# Fitting a nanobody to a DUF2294 domain-containing protein

How can one binder surface suit both charged and greasy chemistry? This site, on a DUF2294 domain-containing protein from Oscillatoriales, sets acidic side chains beside valines, prolines and exposed backbone. Carboxylates need polar partners to repay the water they lose, while nonpolar patches need a close fit. Every structure and binding outcome here is computed rather than measured.

Target sequence: MDMPATKLTRQQLEQIFSQRIQQLYHSRVGHQPDRVSCQLFDNKLAIVLENAISRPVQLLAENDRSNLAQQVRLNVDAALKPELVQIVEDVLGVEALDLLTDTSIETGRTGIIAVLAVAPTDRDTTFVPPVKLETVSADGDR

Starting nanobody: DVQLQESGGGLVQAGGSLRLSCAASGSIEDFHSTGWWRQAPGKEREFVARIYRSGRTRLADSVKGRFTISIDSAENTLALQMNRLKPEDTAVYYCFAYNDDSYWGQGTQVTVSS

In silico complex, binder last:
């Protein structure tokens, strides 16, 4: 006998990651990405952030300071990495072994690959219980 | 089918300590992660602590420095050591395990009086 578990679709995972990552960027950088896309495959998670470049970095790139813009971008990405790892682990409930990131200043996209200790399915692996609907789900599984 | 059973709950005064245990019907070290969640009366269930198969741990900010999670391989149990307890720690504490499916225990009551 077990408690009911909530399975999350890819769209639900994208919504959760979007909310968490946008909050992280807003609080730490003062700017948030417009959209977060994600896909699970094998033991990996791919995430793409749209419009992830802060205005100061964009101004540097626009004014022929591309080397400095890249240095600022690299340091910001490195500073955010531990918290991005934490978000991945919290949402998926599995350990992240590695987190690889790169950002294109020209397009404003950040790509993230998380390598996971185990291969969750894109619908079956979350440790975040359904907290918003507790009053509706009190009946338990029959 | 994995069954989880919590023990060690009870009534304790603020500032005190309790140790919760969770016994599993299978080998607890075979799970990808195990941990603890809690639910206070009238509130949603919230994360407390997690330990991965690697031994790495994660604790909620509200309990960092006060709670410790561990696995006792000899007893095949997951433990939560709770120190410097506060009245806001009062809740039903649930053991949680994951290894392809999610498994929950039935819960153990912890009550912290002022």
């Amino acid at each position: 006998m077990d408690m009911p578990a909530t399975k999350l679709t890819r769209q639900q995972l994208e919504q959760i990651f979007s909310q968490r990552i946008q909050q992280l960027y807003h609080s730490r950088v003062g700017h948030q990405p417009d959209r977060v896309s994600c896909q699970l495959f094998d033991n990996k998670l791919a995430i793409v952030l749209e419009n992830a470049i802060s205005r100061p970095v964009q101004l540097l790139a626009e004014n022929d300071r591309s080397n400095l813009a890249q240095q600022v971008r690299l340091n910001v990405d490195a500073a955010l990495k531990p918290e991005l790892v934490q978000i991945v682990e919290d949402v998926l409930g599995v350990e992240a072994l590695d987190l690889l990131t790169d950002t294109s200043i020209e397009t404003g996209r950040t790509g993230i690959i998380a390598v996971l200790a185990v291969a969750p399915t894109d619908r079956d692996t979350t440790f975040v219980p359904p907290v918003k609907l507790e009053t509706v789900s009190a009946d338990g599984d029959r | 089918d994995v069954q989880l059973q919590e023990s060690g709950g009870g009534l304790v005064q603020a500032g005190g300590s309790l140790r919760l245990s969770c016994a599993a019907s299978g080998s607890i070290e075979d799970f990808h992660s195990t941990g603890w969640w809690r639910q206070a009366p009238g509130k949603e269930r919230e994360f407390v602590a997690r330990i991965y198969r690697s031994g790495r741990t994660r604790l909620a900010d509200s309990v960092k420095g006060r709670f410790t999670i561990s696995i006792d391989s000899a007893e095949n149990t997951l433990a939560l050591q709770m120190n410097r307890l506060k009245p806001e720690d009062t809740a039903v504490y649930y053991c949680f395990a994951y290894n392809d499916d999610s498994y929950w225990g039935q819960g153990t009551q912890v009550t912290v009086s002022s």

Residues are numbered sequentially along each chain, not by an antibody scheme. Each round edits the binder and is compared with the incumbent, the best design so far.

## Round 1

The edits are S33->L, R58->M and F96->Y. In CDR1, S33 hydrogen-bonds to the backbone of target G93. In CDR2, R58 hydrogen-bonds to target Q86 and forms a salt bridge with D90, while F96 in CDR3 lies against target F127.

The calculation disfavors the variant and cannot place it reliably. Lost polar contacts may be responsible, but the edits cannot be separated.

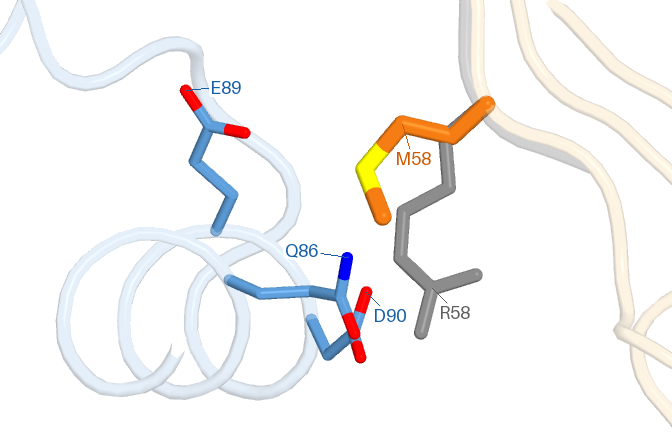
R58->M overlaid on the earlier pose near target Q86, E89 and D90, with the old side chain gray, the new one orange and target residues blue. Throughout, dashed lines are the polar contacts of just the one model drawn; the text goes by what most predictions agree on, which may be fewer bonds.

## Round 2

R53->Q neutralizes a CDR2 residue with no persistent target contact.

Predicted binding is essentially unchanged, so the incumbent stays. Q53 also finds no steady partner, suggesting that this charge matters little. Elsewhere, binder Y98 reaches target T126, and binder D101 nears the similarly charged target D124.

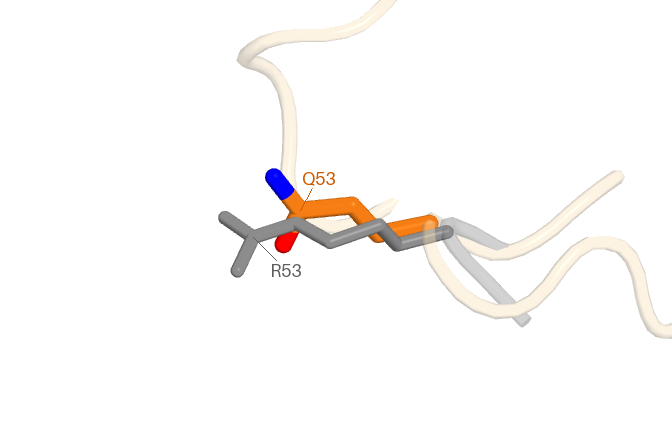
R53->Q, with no target residue close enough to draw.

## Round 3

R58->M and F96->Y return without the edit at 33, again changing the partners of target Q86, D90 and F127.

The pair is a poorer predicted binder, with no dependable pose, so leucine at 33 is not needed for a setback. Methionine cannot form a salt bridge, though tyrosine's added hydroxyl could also be at fault.

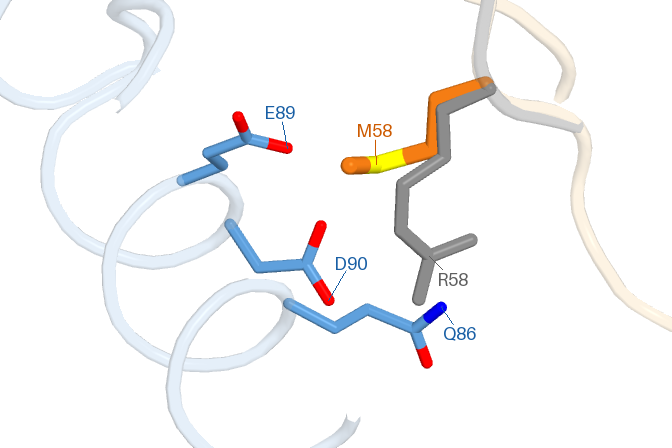
R58->M overlaid on the earlier pose beside target Q86, E89 and D90.

## Round 4

This round combines H32->R, Y52->F and Y98->N. H32 in CDR1 touches target V118, Y52 in CDR2 rests on target E89, V94 and E95, and Y98 in CDR3 covers target V94 and F127.

The variant is expected to be a weaker binder, and its placement is uncertain. Trading the rings at 32 and 98 for very polar side chains may leave nonpolar surface poorly covered.

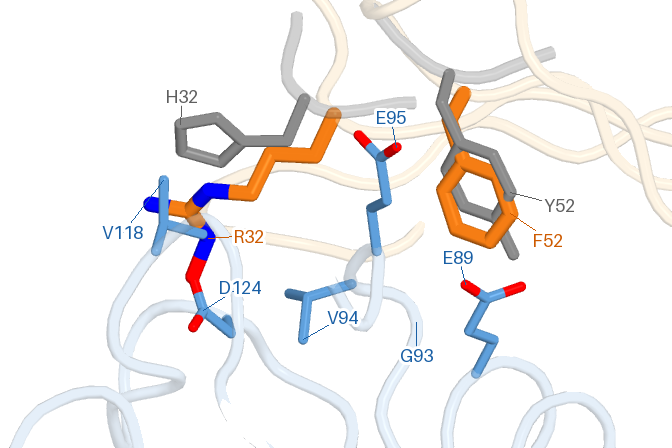
Y52->F and H32->R among target E89, V94, E95 and V118.

## Round 5

The edits are H32->Y, at the contact with target V118, and S102->A, where the CDR3 serine only grazes target T126.

Together they are predicted to boost binding, and both enter the incumbent. In a shifted pose, Y32 spans target V94 and V118, and A102 meets target F127. Better nonpolar packing from either edit may outweigh a new approach between binder E44 and target E134, both negative.

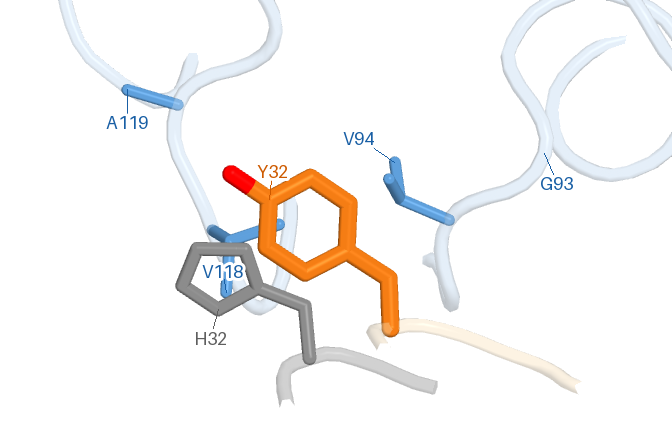
H32->Y beside target G93, V94, V118 and A119.

## Round 6

S33->D alters the partner of target G93's backbone. In CDR2, R50->L replaces a salt bridge to target D90, and R56->G replaces bridges to target E89 and E95.

The calculation strongly disfavors the combination and yields no trustworthy pose. Removing positive charges while adding a negative one probably suits this acidic surface badly.

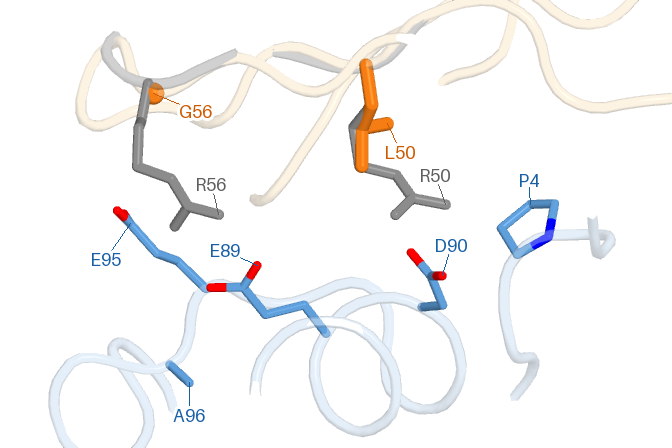
R50->L and R56->G overlaid on the earlier pose near target E89, D90, E95 and A96.

## Round 7

S33->Q lengthens the side chain that hydrogen-bonds to target G93.

This is a better predicted binder and becomes the incumbent. Q33 keeps the backbone bond as the pose shifts, while binder R58 loses its hydrogen bond to target Q86 and binder W104 leaves target M3. The contacts do not explain the gain.

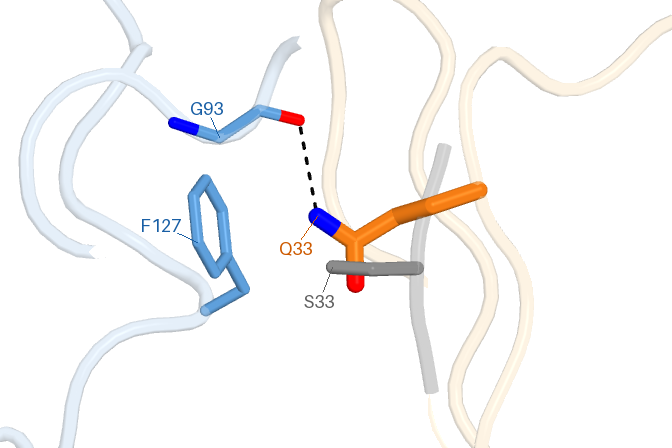
S33->Q with target G93 and F127.

## Round 8

R58->K changes the residue touching target Q86 and pairing with D90, and F96->W enlarges the ring against target F127.

The variant is expected to be a much weaker binder, with no reliable placement. Lysine keeps the charge but lacks arginine's broad hydrogen-bonding head, and tryptophan may be too bulky. Either could be the cause.

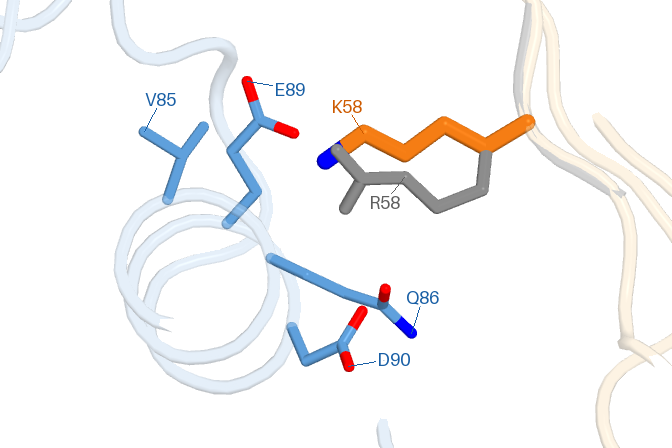
R58->K overlaid on the earlier pose near target V85, Q86, E89 and D90.

## Round 9

D101->P changes a CDR3 residue that has no lasting target partner.

The edit is predicted to diminish binding. The pose moves and P101 just brushes target R123. Contacts say little here, but proline may constrain the loop awkwardly.

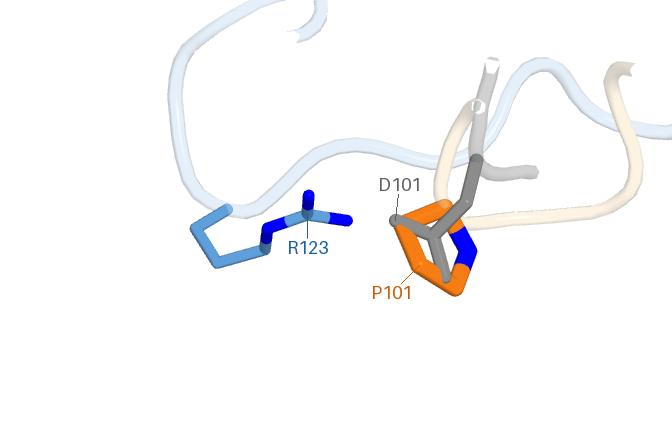
D101->P near target R123.

## Round 10

R50->L and R58->V replace the arginines paired with target D90, and D101->G strips a side chain without steady contacts.

The result is a poorer predicted binder. The pose shifts, and none of the new residues holds a contact. Abandoning target D90 is a plausible cause, though glycine could also loosen CDR3.

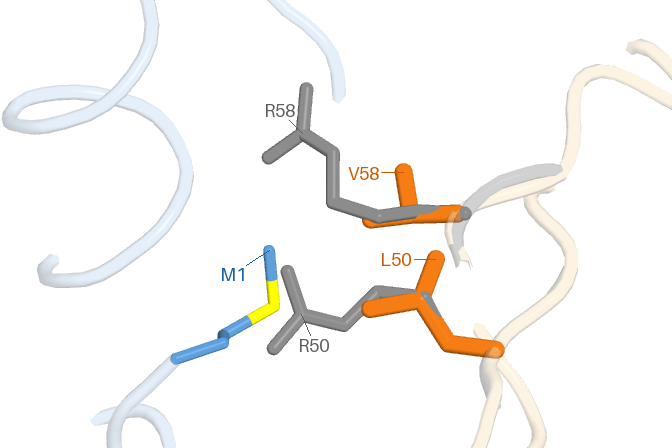
R58->V and R50->L, with the old binder overlaid on the new pose near target M1.

## Round 11

D101->Y puts a ring in place of the unpartnered aspartate.

The calculation rates it about level with the incumbent, which is retained. In an altered pose, Y101 only skims target A5, apparently too lightly to help.

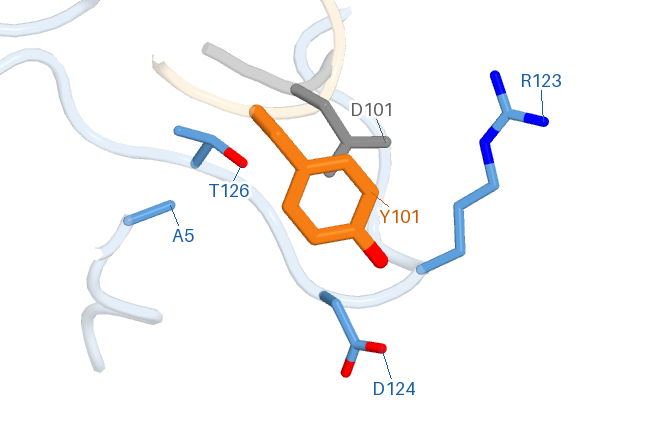
D101->Y near target A5, R123, D124 and T126.

## Round 12

Y32->R replaces the ring on target V94 and V118, and R56->I replaces the charge paired with target E89 and E95.

The pair is predicted to diminish binding sharply, and no pose is convincing. Both edits look mismatched, offering charge to valines and hydrocarbon to carboxylates.

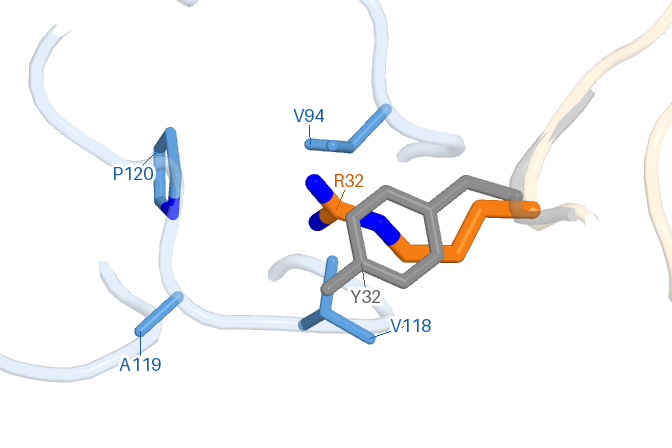
Y32->R overlaid on the earlier pose beside target V94, V118, A119 and P120.

## Round 13

Y32->M changes the cover over target V94 and V118, while Y98->E changes the ring now against target G93 and F127.

This is a far poorer predicted binder, without a settled pose. Glutamate may be costly to bury, and flexible methionine may pack less well than a ring.

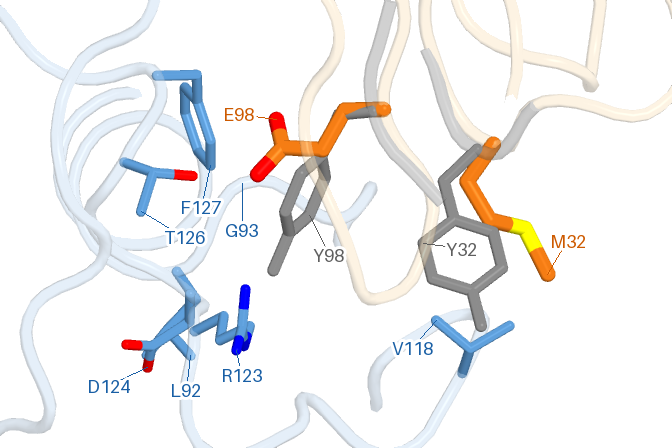
Y98->E and Y32->M overlaid on the earlier pose near target G93, V118, D124 and F127.

## Round 14

S54->G removes the CDR2 hydroxyl that hydrogen-bonds to target E95.

The calculation heavily disfavors this single edit and finds no reliable pose. The hydrogen bond probably matters, although glycine's flexibility could also unsettle the loop.

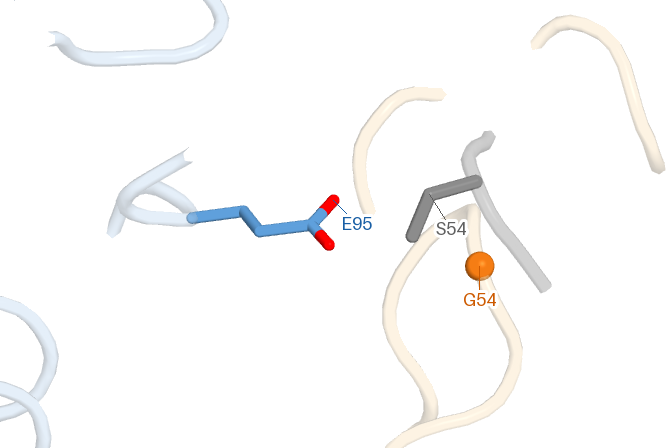
S54->G beside target E95.

## Round 15

The edits are Y52->F, R56->K and Y98->F. Y52 rests on target E89, V94 and E95, R56 pairs with target E89 and E95, and Y98 touches target G93 and F127.

The variant is expected to be a much stronger binder, and all three edits are carried forward. F52 keeps the same neighbors, while K56 bridges to target E89 and lies against E95. As the pose shifts, F98 leaves target F127 and nestles against P4, A5, T6 and G93. Binder W37 gains target M3, binder R50 adds a bridge to target E89, and binder R58 regains its bond to target Q86.

Shedding hydroxyls may make the rings easier to bury, but no edit can be credited alone. Y52->F also appeared in round 4, so a group's setback need not condemn each member.

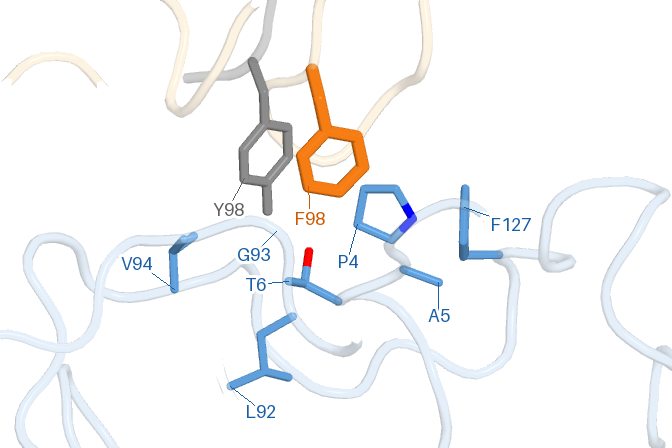
Y98->F among target P4, A5, T6, G93 and F127.

## Round 16

F96->I swaps the ring, now against target P4, for a branched side chain.

The calculation disfavors it. The pose shifts and I96 touches target P130. Binder F98 trades target P4 and T6 for V128, and binder D100 loses its bond to the backbone of target T121. The phenyl ring may help seat the surrounding loop.

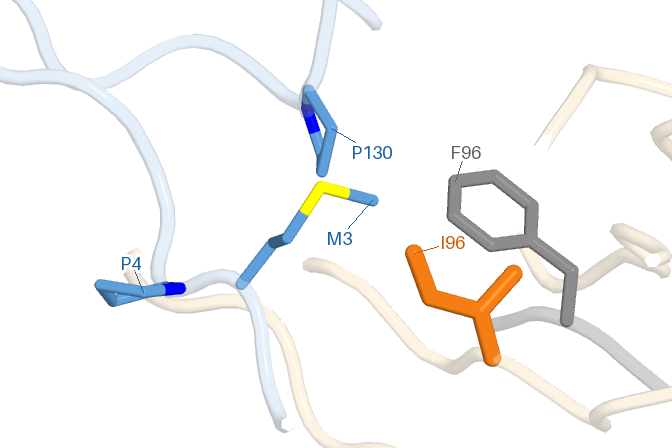
F96->I near target M3, P4 and P130.

## What the target wants

The best design comes from round 15 and carries H32->Y, S33->Q, Y52->F, R56->K, Y98->F and S102->A. It is a far better predicted binder than the start, with a confidently modelled interface.

Its sequence: DVQLQESGGGLVQAGGSLRLSCAASGSIEDFYQTGWWRQAPGKEREFVARIFRSGKTRLADSVKGRFTISIDSAENTLALQMNRLKPEDTAVYYCFAFNDDAYWGQGTQVTVSS

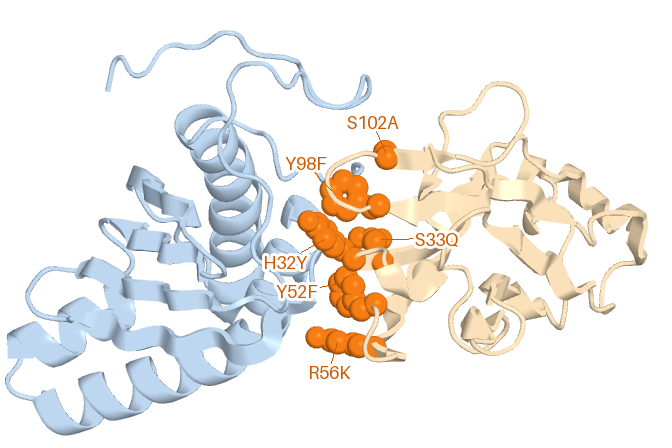
The whole final complex, with the target pale blue, the binder pale orange and side chains that differ from the start as orange spheres.

The predictions favor positive charge at binder positions 50, 56 and 58, facing target E89 and D90, with lysine acceptable at 56. They also favor hydrogen-bonding side chains: S54 for target E95, and Q33 for the backbone of target G93.

For packing, they favor aromatic rings: Y32 over target V94 and V118, F52 along target E89, V94 and E95, and F96 and F98 against the stretch around target P4. Framework W37, F47 and W104 cover the target's N-terminus. Binder D100 bonds to target T6 and T121, and binder D101 pairs with target K7, though that position earlier tolerated tyrosine.

The clearest edits to avoid are glycine at 54, isoleucine at 96 and proline at 101, each disfavored alone. Combined edits also argue, less directly, against removing the positive charges at 50, 56 and 58 or placing charges at 32 and 98.